# Binder replacements against a DUF4168 domain-containing protein

Target, a DUF4168 domain-containing protein: MFKLFLSTIVLSSSVLATNAIAQAQQNQQPAPAGMQQHMPQNTPSDDKVEKFAVSLVKVEQVKQGLQAELSERPANEVNDELLQQVNAKFQQEATEIISAEGLSVNEYSGMINLMQQDQQFLAMVQQKVEEVQSQ

Starting binder: SNIFFFSKKVLKKLLKVYKKNKDKFEEFEKKFEKGEDVSEEYSELFSLLSSSLDDEEDLNNFIFQISSEQDLYDFVKFLKRVLKKLKQ

Folding the sequences together gives this model.
Amino acid sequence: MFKLFLSTIVLSSSVLATNAIAQAQQNQQPAPAGMQQHMPQNTPSDDKVEKFAVSLVKVEQVKQGLQAELSERPANEVNDELLQQVNAKFQQEATEIISAEGLSVNEYSGMINLMQQDQQFLAMVQQKVEEVQSQ
Amino acid sequence: SNIFFFSKKVLKKLLKVYKKNKDKFEEFEKKFEKGEDVSEEYSELFSLLSSSLDDEEDLNNFIFQISSEQDLYDFVKFLKRVLKKLKQ
């Protein structure tokens, strides 16, 4: 029962990403009839959950690497042009990781949203992340 | 990490949201430091920040960089530093 580190990666972030994605999706829809007591998205298959967990770990690693590179730069070199270049590199690498796992960006963002709404899904993702990080 | 790589355009929008909702961001920060459950605060603040971004690319970039409560906490500290510099 000493699996403390993986809960920190995914436990907290899923709530806010879910709200942001749900708001964007609902803003493009007519008002629902109130018959949907659960989210309209289907629960992802176990295969998609594993692909999402792998993507999540890899995207976080890329982010941390880029943050470390920026930290090593002299302060006078960290200007808006560099930040735009790093941002573009991050977005390209994240999209490539997500696509390489067979997910679209929308599917990835949607699963971040689902983690906020579904405690069982969150637990599934945490388990997969633990498996990915212990290999 | 307290380093983020948003463009100046995006950062200005996020700073406006922070300044308009400073009390809510500070409440989130205090509760997070105490180890309290901040899921409700995090949900509201993420929604406020993300709603300020009208470009799909900017929104995805925000989601990819701010994907956890820890990320938002680090981001709040970063925004505070940015604001301190801008007042000079």

Every structure, gain, loss and neutral effect here is computed rather than measured.

## Design 1: Y42F and S67T

Problem: Binder Y42 rests against target L16, while S67 grazes target E60 and K63. May I ask whether Y42F with S67T is bad news for binding?

Solution: No, good news: predicted binding improves. The binder shifts, F42 meets target Q116, and T67 forms a backbone hydrogen bond with it. Either could be responsible. Both enter the baseline, the best design so far, which takes on only improvements.

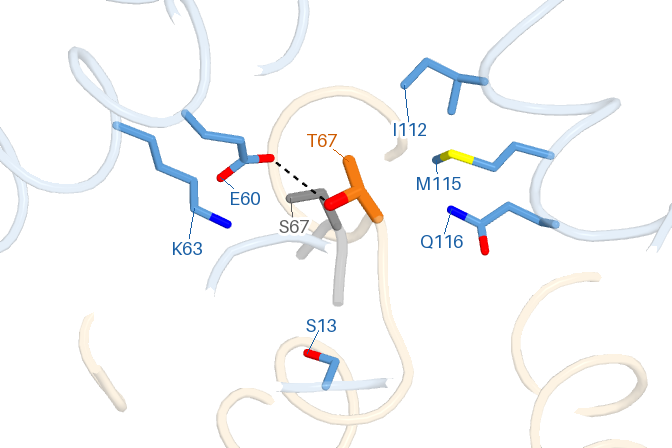
S67T near target E60, K63 and Q116, with the old side chain gray, the new orange and the target blue. The close-ups each come from a single predicted structure, whose polar contacts are dashed; the text follows the consensus of the predictions, so the two can differ.

## Design 2: F5Y and D37Q

Problem: Binder loop residue F5 nestles among target K63, L66, L70, V86, N87 and F90; D37 skims target Q23. Is the F5Y/D37Q variant predicted to bind more strongly?

Solution: No, it appears far weaker, with no reliable placement. Disturbing F5's largely hydrophobic pocket seems likelier to matter, but the pair cannot settle that.

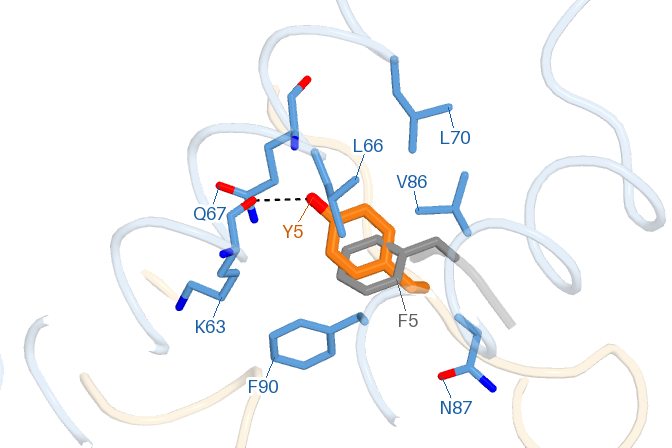
F5Y among target L66, L70, V86 and F90.

## Design 3: G35S and F64I

Problem: Binder G35 has no stable partner; F64, in helix 3, lies against target F90, A94, I98 and Y108. Say we introduce G35S and F64I. Gain, loss, or no real change?

Solution: A large predicted loss, without a convincing complex. Lost aromatic packing or reduced loop flexibility could contribute.

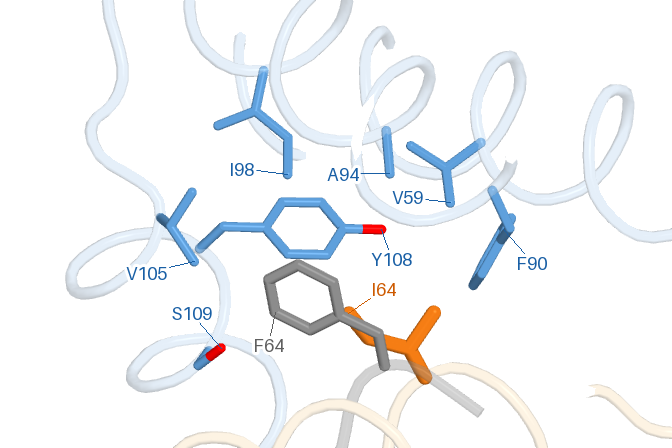
F64I near target F90, A94, I98 and Y108.

## Design 4: F5Y

Problem: Binder F5 fills the pocket around target L66 and V86. Real talk, is F5Y alone bad news?

Solution: Yes, predicted binding suffers greatly, and no dependable pose emerges. The pocket probably cannot accommodate tyrosine's polar hydroxyl.

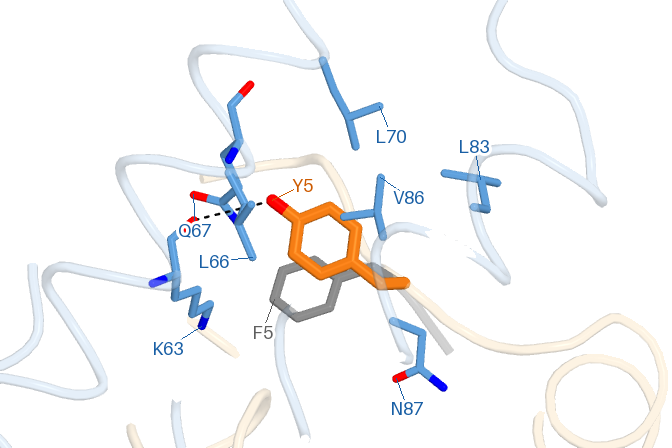
F5Y beside target L66, L70 and V86.

## Design 5: F4Y and F5Q

Problem: Next to pocket-bound F5, binder F4 brushes target Q67 and L83. Might I ask whether F4Y with F5Q is bad news?

Solution: Yes, predicted binding falls sharply, leaving placement uncertain. Polar glutamine likely suits the pocket poorly, though F4Y may contribute.

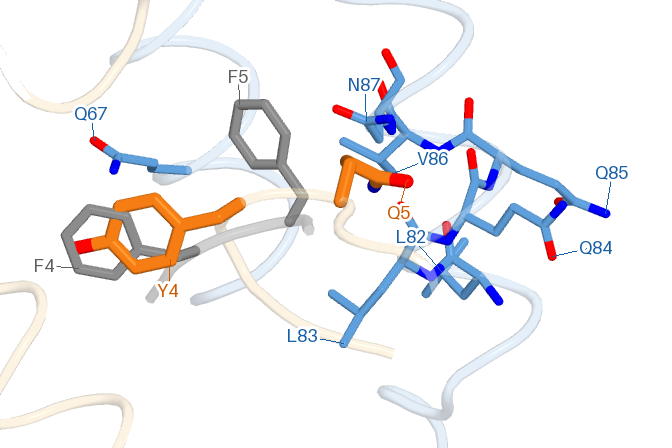
F4Y and F5Q laid onto the baseline pose, near target Q67, L83 and V86.

## Design 6: F46Y and E56S

Problem: Binder F46, in helix 2, leans on target Q116; E56 grazes target N106. Is F46Y/E56S predicted to bind more strongly?

Solution: No, it appears comparable, so the baseline stays. Y46 keeps the packing and adds a hydrogen bond to target Q116, while S56 lacks a stable partner. The new bond may merely replace one with water.

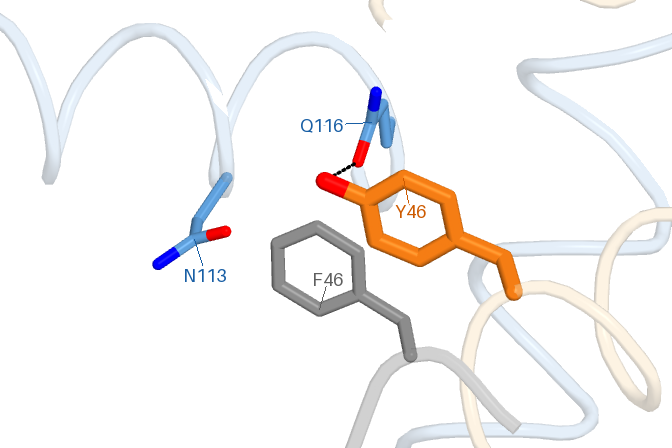
F46Y beside target N113 and Q116.

## Design 7: F4Y and D37Y

Problem: Binder F4 lightly touches target Q67 and L83, and D37 skims target Q23. Say we make F4Y and D37Y. Gain, loss, or no real change?

Solution: A large predicted loss. Y4 keeps its light contacts, and Y37 finds no lasting one. The binder shifts, separating its S1 and F46 from target Q67 and Q116, respectively. These contacts hardly explain so large a drop.

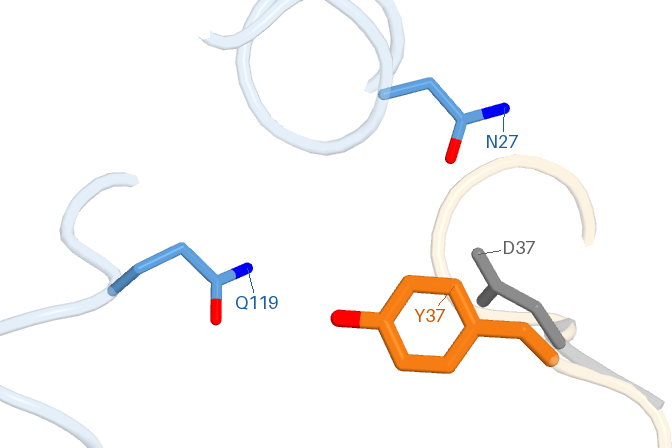
D37Y near target N27 and Q119, with the old binder laid onto the new pose.

## Design 8: F5I and E69D

Problem: Binder F5 occupies its pocket; E69, in helix 4, has no regular contact. Real talk, is F5I with E69D bad news?

Solution: Yes, modelled binding drops steeply. I5 stays in the pocket but loses target K63, L70 and F90, while D69 meets target S12. Isoleucine probably underfills the site, though E69D's share is unknown.

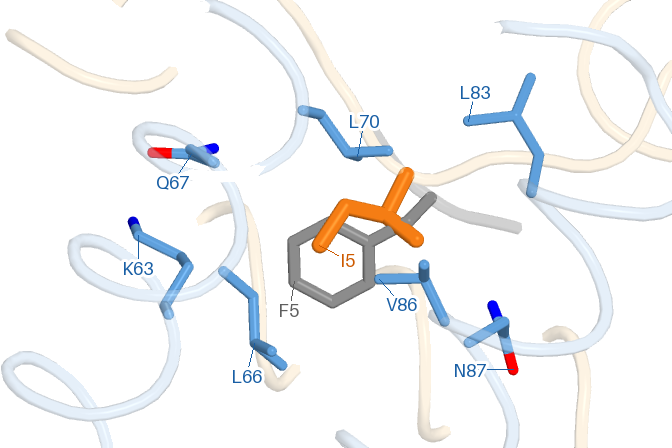
F5I among target L66, Q67, V86 and N87.

## Design 9: K8H

Problem: Binder K8, in helix 1, just reaches target D80. If you don't mind my asking, is K8H bad news?

Solution: Neither good nor bad: predicted binding is similar. H8 rests against target D80 and hydrogen-bonds to it, perhaps compensating for lysine's lost charge attraction.

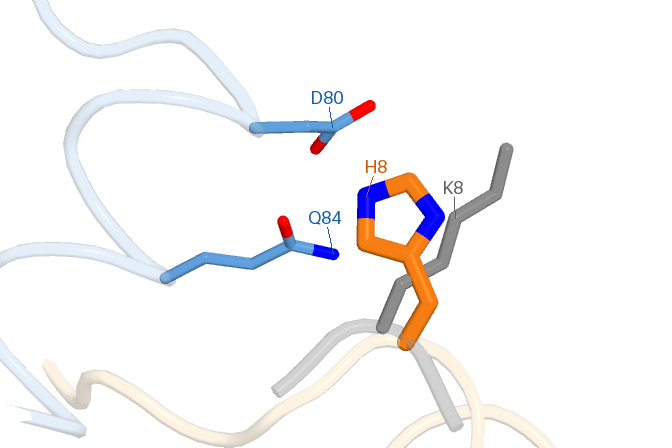
K8H beside target D80 and Q84.

## Design 10: I63L

Problem: Binder I63, in helix 3, sits against target S109 and I112. Is I63L predicted to bind more strongly?

Solution: Yes, it appears stronger, and joins the baseline. L63 keeps both contacts and adds target N113, while binder E56 gains a hydrogen bond to target N106. Leucine branches farther from the backbone and favors helices, which may improve the fit.

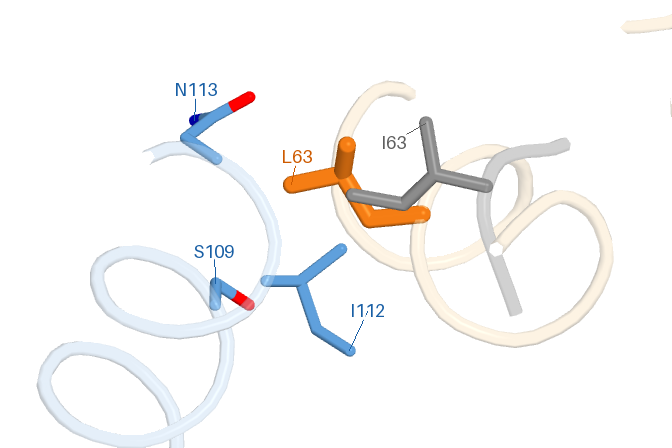
I63L against target S109, I112 and N113.

## Design 11: F64I

Problem: Binder F64 spans target F90, A94, I98 and Y108. Say we introduce F64I alone. Gain, loss, or no real change?

Solution: A predicted loss. I64 retains target F90 and Y108 but misses A94 and I98. New contacts from binder N60 and T67 apparently cannot replace the ring's reach.

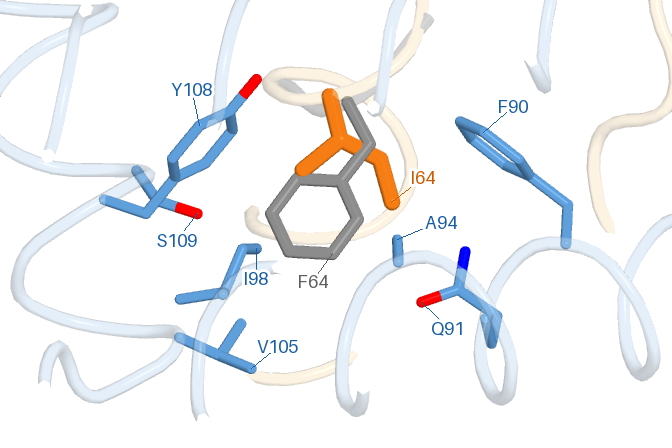
F64I facing target F90, A94, I98 and Y108.

## Design 12: F5L

Problem: Binder F5 now touches target K63, L66, Q67, L70, V86, N87 and F90. Real talk, is F5L bad news?

Solution: Yes, predicted binding suffers badly. L5 holds only target L66, V86 and F90. Hydrophobicity alone seems insufficient without the broad, flat ring.

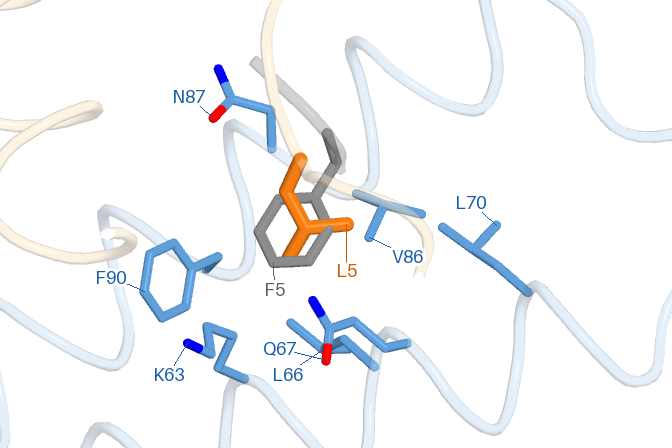
F5L among target L66, L70, V86 and F90.

## Design 13: F46H and N61F

Problem: Binder F46 contacts target Q116; N61, in helix 3, hydrogen-bonds to target N87. May I ask whether F46H with N61F is bad news?

Solution: Yes, computed binding weakens. H46 still meets target Q116, while F61 trades the hydrogen bond for packing against target Q91. That trade may be costly, but neither replacement is tested alone.

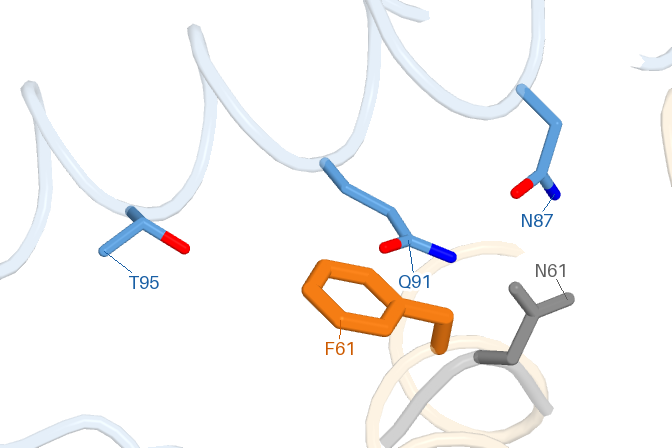
N61F near target N87, Q91 and T95.

## Design 14: D37S and F64I

Problem: Binder D37 now lacks a stable contact; F64 covers the patch around target A94 and I98. Is D37S/F64I predicted to bind more strongly?

Solution: No, it appears weaker. S37 only grazes target S14, and I64 again loses target A94 and I98. As in design 11, the missing ring is the likely cause.

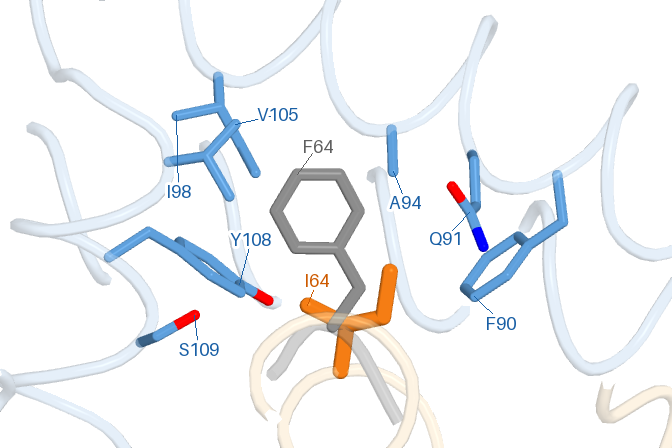
F64I beside target F90, A94, I98 and Y108.

## Design 15: G35Y and E69W

Problem: Neither binder G35 nor E69 consistently touches the target. Say we make G35Y and E69W. Gain, loss, or no real change?

Solution: No real change is predicted. Neither aromatic side chain finds a lasting partner, so both presumably lie outside the interface.

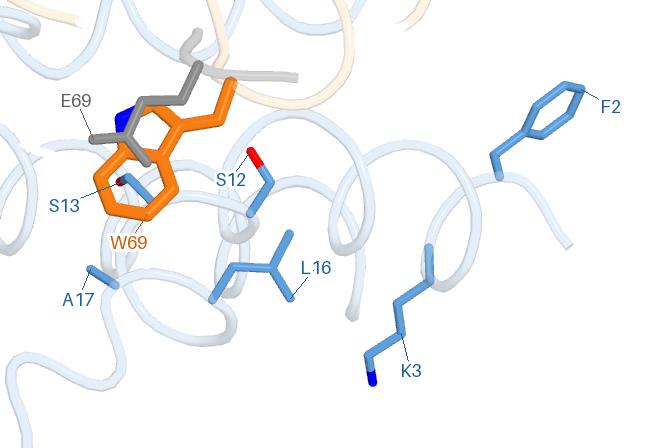
E69W with target F2, S12 and L16.

## Design 16: I3N and D71Q

Problem: Binder I3 lies against target L70 and S71, with a backbone hydrogen bond to Q67. Binder D71 forms a salt bridge with target K63, near like-charged E60. Real talk, is I3N with D71Q bad news?

Solution: Yes, predicted binding falls a long way. N3 keeps the backbone bond but loses the packing; Q71 exchanges the salt bridge for a hydrogen bond to target E60. Either loss could outweigh the relieved repulsion.

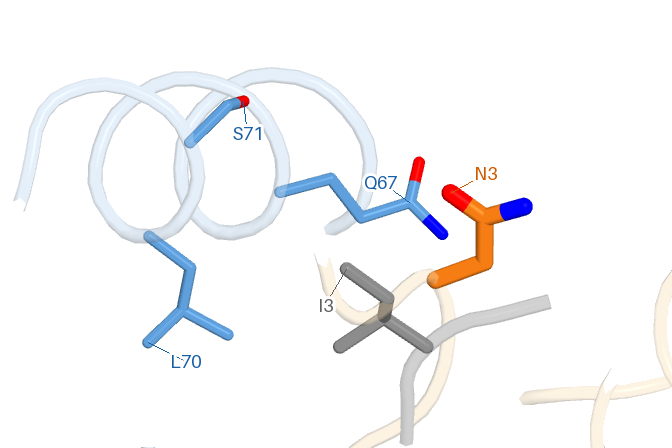
I3N beside target Q67, L70 and S71.

## Design 17: Q65D

Problem: Binder Q65, in helix 3, presses against target K63 and F90, with a backbone hydrogen bond to K63. Might I ask whether Q65D is bad news?

Solution: Yes, modelled binding declines. D65 keeps that bond and adds a salt bridge to target K63, but loses the packing. Glutamine's extra length probably matters more than charge pairing here.

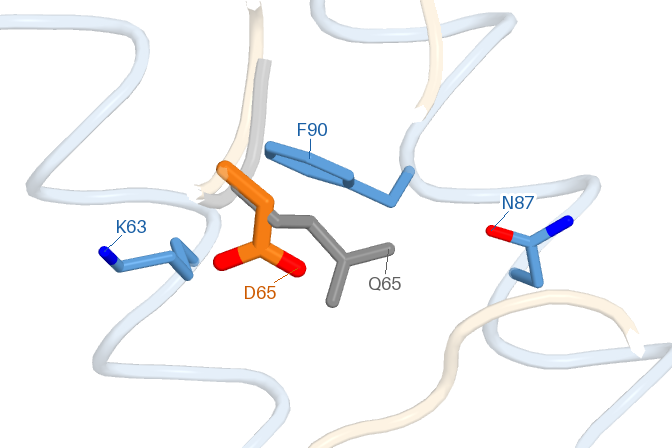
Q65D near target K63, N87 and F90.

## Design 18: F5Q

Problem: Binder F5 sits among hydrophobic target residues L66, L70, V86 and F90. Is F5Q alone predicted to bind more strongly?

Solution: No, it appears far weaker, with no trustworthy bound arrangement. Burying a polar amide in place of the ring is probably too costly.

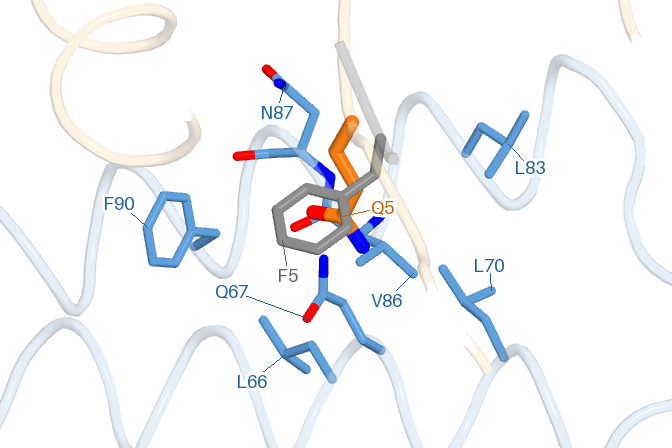
F5Q laid onto the baseline pose, among target L66, L70, V86 and F90.

## What the target wants

The best is design 10, which carries Y42F, I63L and S67T. It has a confidently modelled interface and is predicted to bind far better than the start.

Final binder: SNIFFFSKKVLKKLLKVYKKNKDKFEEFEKKFEKGEDVSEEFSELFSLLSSSLDDEEDLNNFLFQITSEQDLYDFVKFLKRVLKKLKQ

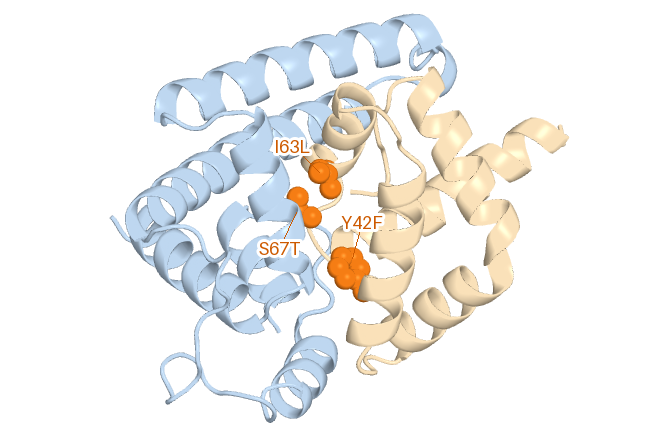
The final complex, target pale blue and binder pale orange, with Y42F, I63L and S67T as orange spheres.

Above all, the predictions favor phenylalanine at binder position 5, in the pocket of target L66, L70, V86 and F90. They also prefer phenylalanine to isoleucine at 64, reaching target A94 and I98; leucine at 63, against target I112 and N113; and glutamine to aspartate at 65, against target K63 and F90.

Paired replacements give less certain support for binder F42 and T67 near target Q116, hydrophobic I3 against target L70, hydrogen-bonding N61 beside target N87, and acidic D71 beside target K63.

The predictions disfavor adding polarity or removing the ring at binder position 5, and trading close packing for a salt bridge at 65. Extra aromatic bulk away from the interface brings no expected benefit.